A binder for this site on a virulence protein from Rhizobiaceae had to deal with a chemically mixed surface. The site was mostly helical, with leucine, isoleucine, valine and phenylalanine side chains lying among charged and polar ones. Covering such a surface means shielding its greasy parts from water without leaving polar groups buried and unpaired.

Target sequence: MTAEVSPPQVSQADTSSRRKSAEKKSRKAAPDIGRPIAKRQKQQVIGKRSEEGKIQVFLSAALPARGISKSFERLCRQYAPAKSLQMILRRALDDYEVLLENGDLDNLPETYTEAVAPEVCGIIQTSRIMPLRLIERARAHFDPLGFESDRAFGRKLASAALAIFFEIQAQHQ

Starting minibinder, 65 residues: SPAYLASLPPEIRRLTKRNLREVREEGSSEERMEFVLLHFGPDIADRVRSDAEFDAFAERELAAD

Here is the predicted structure of the unmutated complex.
């Protein structure tokens, strides 16, 4: 007996590419080898980098209903639906970070129509390095009482980013 | 359509213009076409199929206010 599970595959790879490209580039010119004593510093990272401060956020999003946007449908001709949504989510989050900087999230959509048919439904998972101050603003908006798990929060964040992106596309495509 | 970018919230418009400049200057042809598809839609993407067409499109969008 073997159930073929299609794991949601692409998500982790996309987020880790930030690191891998840096790895490849880092061998370019010779930076001074002042190798930091990173071991101890890493264990005290509470708020450290994060002063400027970025954290990794784990995100998930449901595949959208068919017809959600012309761009999504076009991407699905070339890529699997999960990959297509990942491509859009990256851009949607870029836009959403700008909206978080301005602090006005009222009256913006936070959900979009999800695929419900079994053959097209699904969840993508990914992560993203985001400024801590923006995550704090998003938490204040989506989870002001602090009750939501990190997983539930990441789902709401990704859903809102996509909802806005799809609505703009629908108005102008 | 007249100025897709003009319909965006101002901050997103500014970000998208900056990213359009970057992909124009540093992106591959594939990255440019993908950018057009994602931000401007398939109808415009069907009309922007070469680097020369992309340059003309980008010039108009970056000049528009």
């Amino acid at each position: 007996m073997t159930a073929e599970v299609s794991p949601p595959q692409v998500s982790q790879a996309d987020t880790s590419s930030r690191r891998k490209s840096a790895e490849k580039k880092s061998r370019k010119a010779a930076p001074d080898i002042g190798r930091p004593i990173a071991k101890r510093q890493k264990q005290q990272v509470i708020g450290k980098r994060s002063e400027e401060g970025k954290i990794q956020v784990f995100l998930s999003a449901a595949l959208p209903a068919r017809g959600i946007s012309k761009s999504f449908e076009r991407l699905c001709r070339q890529y699997a639906p999960a990959k297509s949504l990942q491509m859009i989510l990256r851009r949607a989050l870029d836009d959403y970070e700008v909206l978080l900087e301005n602090g006005d999230l009222d009256n913006l959509p936070e959900t979009y129509t999800e695929a419900v048919a079994p053959e097209v439904c699904g969840i993508i998972q990914t992560s993203r390095i985001m400024p801590l101050r923006l995550i704090e603003r998003a938490r204040a908006h989506f989870d002001p009482l602090g009750f939501e798990s990190d997983r539930a929060f990441g789902r709401k964040l990704a859903s809102a980013a996509l909802a806005i992106f799809f609505e703009i596309q629908a108005q102008h495509q | 359509s007249p100025a897709y970018l003009a319909s965006l919230p101002p901050e997103i418009r500014r970000l998208t213009k900056r990213n359009l400049r970057e992909v124009r200057e540093e992106g591959s042809s594939e990255e440019r076409m993908e950018f057009v598809l994602l931000h401007f839609g398939p109808d415009i993407a069907d009309r922007v199929r070469s680097d020369a067409e992309f340059d003309a499109f980008a010039e108009r969008e970056l000049a528009a206010d």

All structures and binding outcomes here came from computation, and none was measured. Each variant was compared with the baseline, meaning the best design up to that point, and every swap was made in the binder.

The first variant, L37W, changed a helix 2 leucine that lay against target S71, R74 and L75 and hydrogen-bonded to S71 through its backbone. It was predicted to bind far worse. The complex could not be modelled reliably, so no new contacts could be read, but the indole may have been too bulky for the space the leucine had filled.

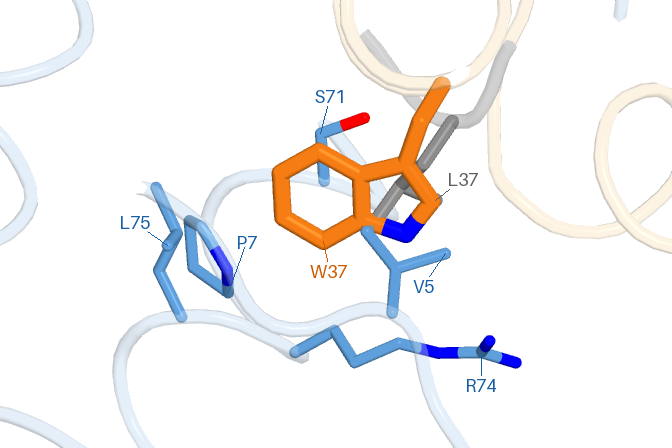
L37W near target S71, R74 and L75, with the old side chain in gray, the new one in orange and target residues in blue. In every panel, a dashed line is a polar contact in that particular model; only those that persist from model to model count as bonds in the text.

D46Y replaced a helix 3 aspartate that formed a salt bridge with target R74. The swap was predicted to be strongly deleterious. Again there was no trustworthy model of the complex. A large, uncharged ring may have fitted poorly beside R74, though the effect of added bulk could not be separated from that of lost charge.

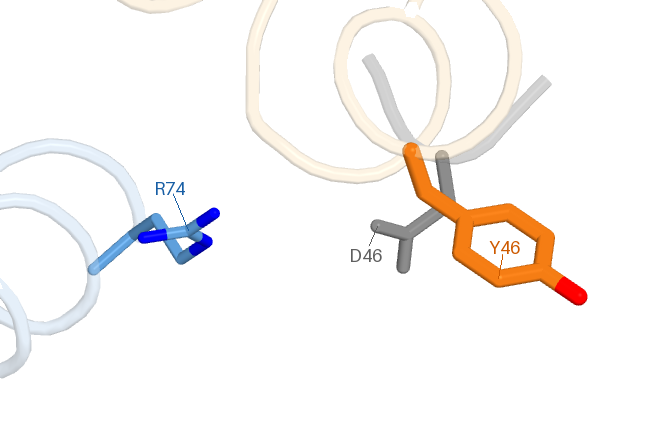
D46Y beside target R74.

In the binder's N-terminal loop, Y4F removed the hydroxyl from a tyrosine that rested on target I168 and H172. The change was predicted to be neutral. F4 held no lasting contact, and binder L8 also came away from I168, which suggested that these loop contacts contributed little in the starting design.

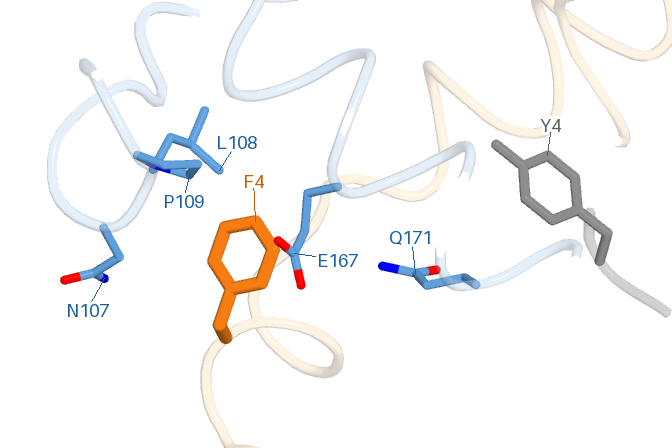
Y4F with target N107, L108, P109, E167 and Q171, the old binder overlaid on the new pose.

E11R reversed the charge of a helix 1 residue that touched target V98 and N102 and hydrogen-bonded to N102. Predicted binding was about the same. The arginine reproduced those contacts, so a long side chain with a polar tip seemed to serve here regardless of its charge.

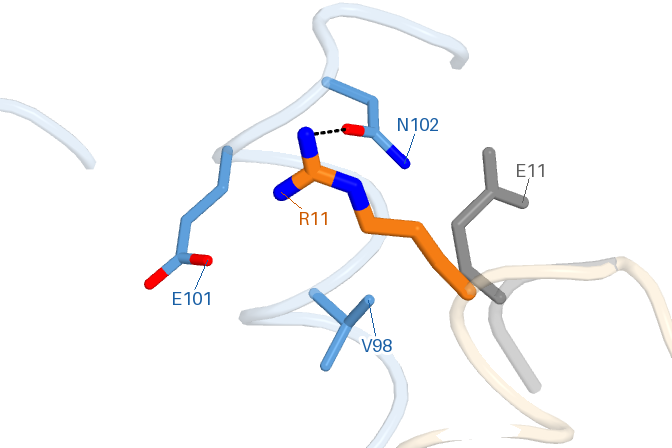
E11R alongside target V98, E101 and N102.

T16V/H39Y combined swaps in two helices. T16, in helix 1, had no stable contact with the target, while H39, in helix 2, sat against target R91 and F165. This variant was predicted to bind better and became the baseline. Y39 kept both neighbours and also reached target D95, with which it formed a hydrogen bond, whereas V16 still had no regular partner. The binder shifted, bringing its F40 onto target H172 and giving up some contacts made by its Y4, S7 and E11. The longer reach and hydroxyl of tyrosine offered a plausible explanation, but neither swap was tested alone.

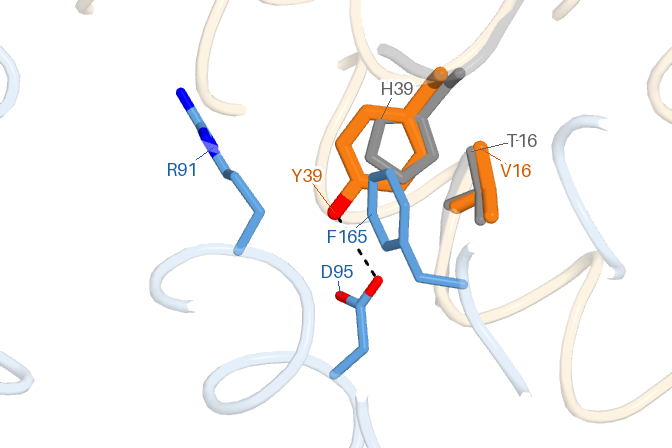
T16V/H39Y with target R91, D95 and F165, the old binder superimposed on the new pose.

R14K exchanged one basic residue for another at a helix 1 position that did not consistently touch the target. The swap was predicted to be neutral. Although the binder moved, K14 found no partner either, as might be expected of a conservative change outside the contact surface.

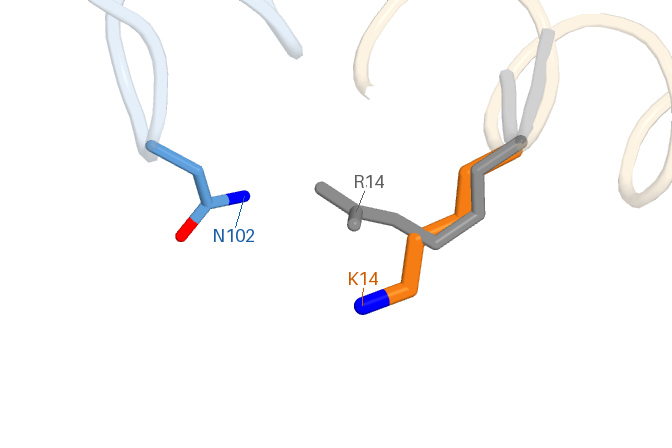
R14K near target N102.

G27E put an acidic side chain in the loop between helices 1 and 2, where the glycine had no lasting target contact. The variant was expected to bind about as well as the baseline. The binder's placement changed, but the glutamate engaged nothing steadily and probably remained in solvent.

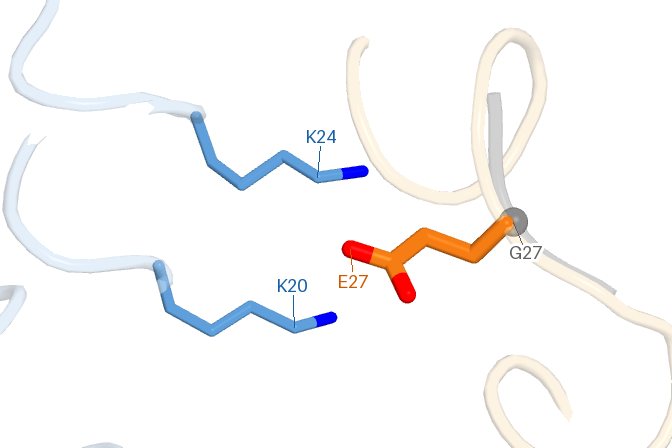
G27E with target K20 and K24, the old binder overlaid on the new pose.

E31R/L37V altered helix 2 at E31, which had no regular target partner, and at L37, which lay on target S71, R74 and L75. A far weaker binder was predicted. V37 retained only the backbone hydrogen bond to S71, and R31 came close to the like charge of target R91. As the binder shifted, its I12 left target L99 and its D46 lost the salt bridge to R74. Charge repulsion and the short reach of valine could each have contributed.

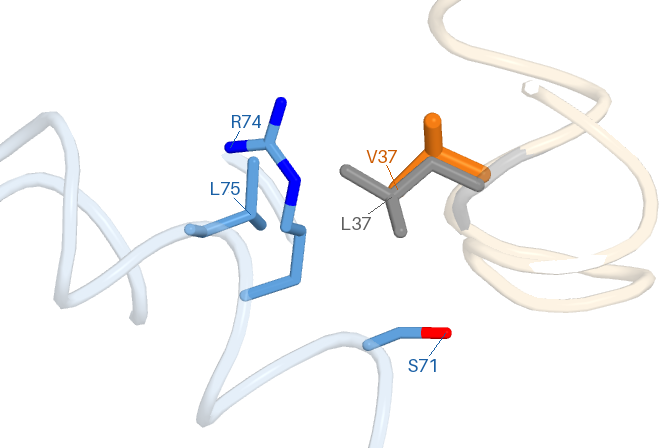
The L37V swap among target S71, R74 and L75.

In L38Y/D46P, the helix 2 leucine had touched target L75 and F165 and made a backbone hydrogen bond to Q169, and the aspartate had paired with target R74. Together the swaps were predicted to be deleterious. Y38 lay against target R91 and F165 and added hydrogen bonds to S71 and the backbone of A92, while P46 made no stable contact. The binder settled differently, gaining some contacts but separating its I12, L37 and Y39 from target L99, R74 and F165, respectively. The larger ring may have displaced helix 2, or the proline may have disturbed helix 3.

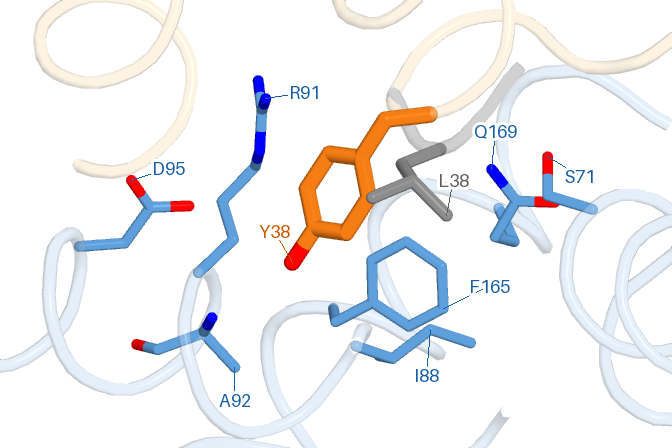
L38Y surrounded by target S71, R91, A92, F165 and Q169.

R24Y replaced a helix 1 arginine that had no persistent contact with the target. The swap was predicted to be beneficial, and it joined T16V/H39Y in the baseline. Y24 did not engage the target either, so the contacts left the gain unexplained.

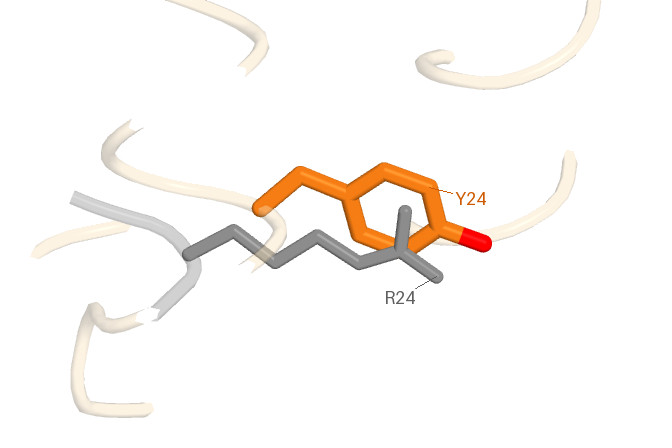
R24Y, with no target residue close enough to be drawn.

S28T added a methyl group to a serine in the loop before helix 2, another residue without a steady partner on the target. Predicted binding was essentially unchanged. T28 also stayed clear, and the loss of contacts from binder S7 to target Q171 and from binder I12 to target L108 apparently cost little.

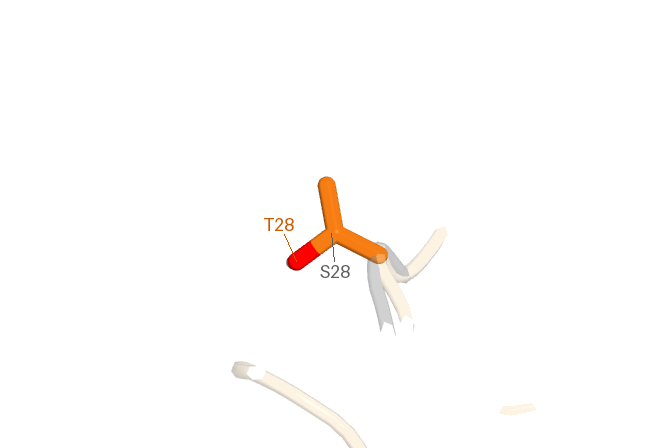
S28T, with the old binder laid over the new pose and no target residue within drawing range.

L37S put a small polar residue in place of the leucine that covered target S71, R74 and L75. The variant was expected to be a much weaker binder. S37 kept the backbone bond to S71 and gained a hydrogen bond to R74, but the leucine's packing was gone and the binder shifted. The new polar contact probably could not make up for the lost nonpolar surface.

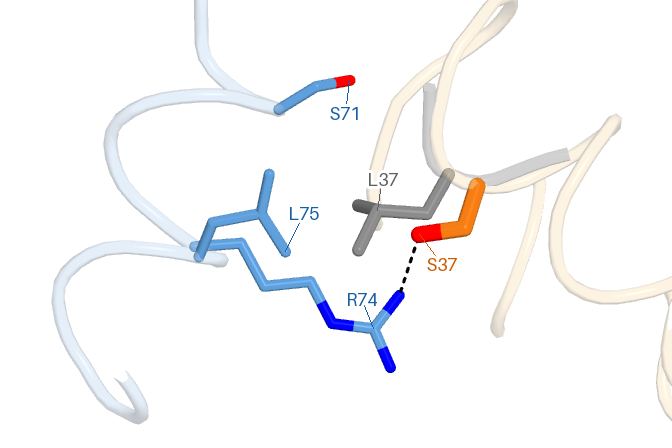
L37S next to target S71, R74 and L75.

L15F/L38E changed two leucines. L15, in helix 1, had rested on target D95, V98 and L99, and L38 had touched target F165 while its backbone bonded to Q169. The pair was predicted to be strongly deleterious. In the shifted complex, F15 reached only V98. E38 kept the backbone bond but left F165 for target M87, I88 and R91, forming a salt bridge with R91. That bridge may not have repaid the cost of partly burying a carboxylate, although poorer packing at position 15 could also have been responsible.

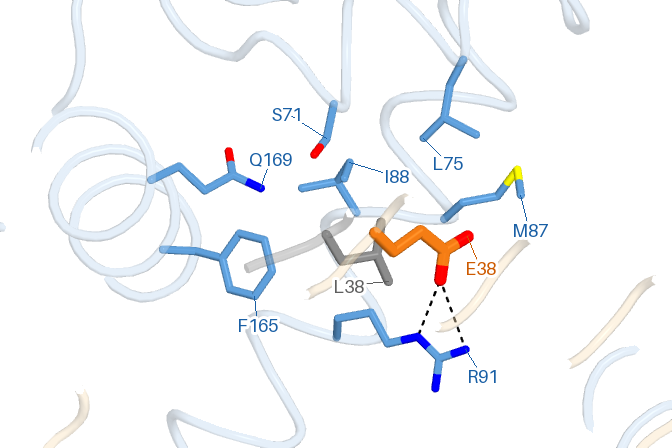
L38E amid target M87, I88, R91, F165 and Q169.

I12L moved the branch point of a helix 1 side chain that nestled against target L99, L108 and I168. This variant was predicted to bind better, and the swap was carried into the baseline. L12 kept those neighbours and added target I164, while binder L37 stopped packing against S71. Because the two isomers are alike in size and hydrophobicity, the gain probably came from a better match in shape, perhaps helped by leucine's preference for helices.

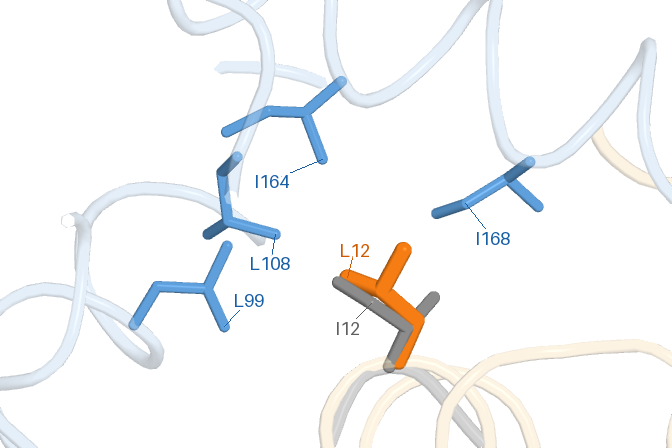
I12L with target L99, L108, I164 and I168, the old binder superimposed on the new pose.

V16M/G41Q enlarged V16, which by then touched target I168, and G41, a loop residue that only grazed target S71 and Q173. The result was expected to be a weaker binder. M16 stayed on I168, and Q41 met target H172 and Q173 and hydrogen-bonded to the backbone of Q169. However, the binder moved, and its L8 and L12 both lost I168. Either larger side chain may have levered the binder away from that hydrophobic patch.

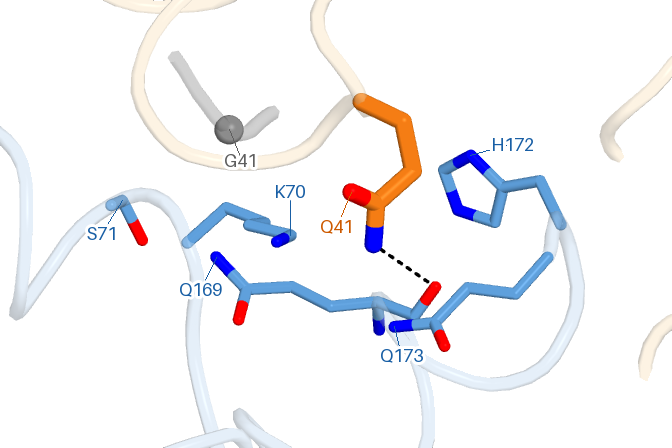
G41Q near target S71, Q169, H172 and Q173.

S29Y introduced a ring at the start of helix 2, where the serine had no stable target contact. The swap was predicted to be neutral. Y29 had no such contact either, and the changes elsewhere may have offset each other: target R91 gained packing from binder L38 but lost its hydrogen bond to binder Y39.

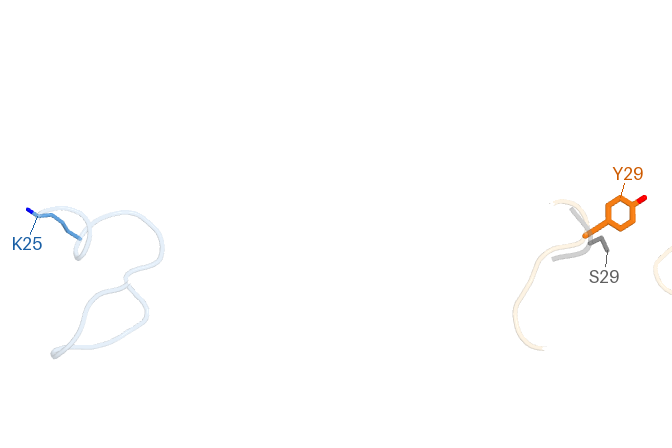
S29Y with target K25.

L37M substituted an unbranched side chain for the leucine, which in this baseline touched target R74 and L75 and bonded to S71 through its backbone. The variant was predicted to bind about equally well and was not kept. M37 preserved those contacts and also packed against S71, probably because methionine is close to leucine in size and greasiness. Among other rearrangements, binder E34 gained a salt bridge with target R91 and binder D46 lost its bridge to R74, so the latter did not appear indispensable.

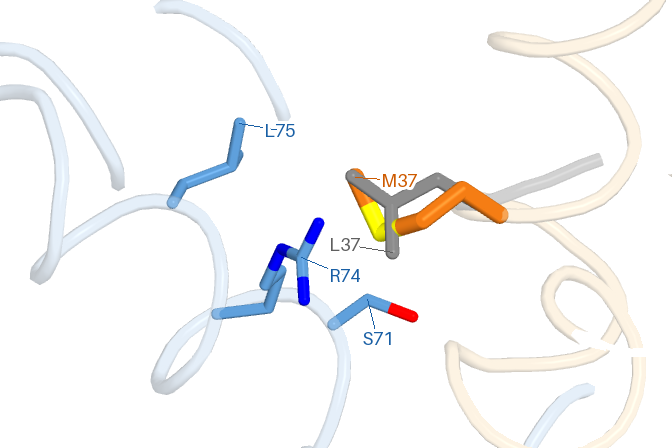
L37M against target S71, R74 and L75.

The best design overall was I12L/T16V/R24Y/H39Y. It was predicted to bind far better than the starting design, and its interface was modelled with confidence.

Final sequence: SPAYLASLPPELRRLVKRNLREVYEEGSSEERMEFVLLYFGPDIADRVRSDAEFDAFAERELAAD

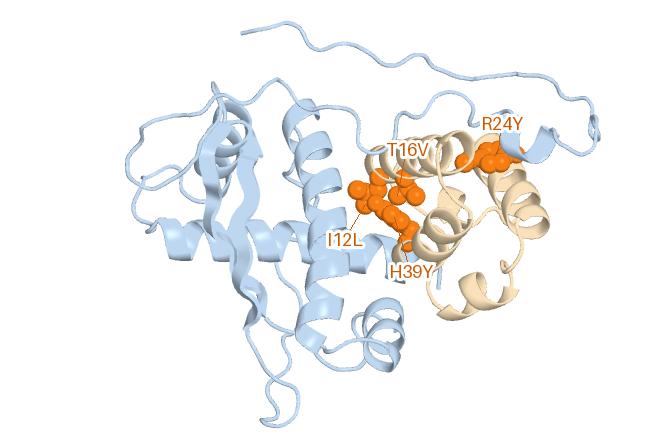
The whole final complex, with the target in pale blue, the binder in pale orange and side chains that differ from the start as orange spheres.

The predictions favored a binder with closely fitted aliphatic side chains on two helices. In helix 1, L12 covered target L99, L108, I164 and I168, flanked by L15 and V16. In helix 2, position 37 needed a medium-sized hydrophobic residue, leucine or methionine, against target R74 and L75, and L38 lay beside it on L75 and F165. Tyrosine at 39, favored together with V16, combined packing on target F165 with hydrogen bonds to R91 and D95. In helix 3, D43 and D46 paired with target K70 and R74. Tyrosine was also preferred at binder position 24, for no reason visible in the contacts.

The clearest swaps to avoid were a very large or a small polar residue at 37 and tyrosine at 46. Paired swaps argued, less certainly, against valine at 37, a positive charge near target R91, tyrosine or glutamate at 38, proline at 46 and extra bulk at 15, 16 or 41. New hydrogen bonds and salt bridges did not rescue predicted binding when the binder shifted and gave up its hydrophobic fit.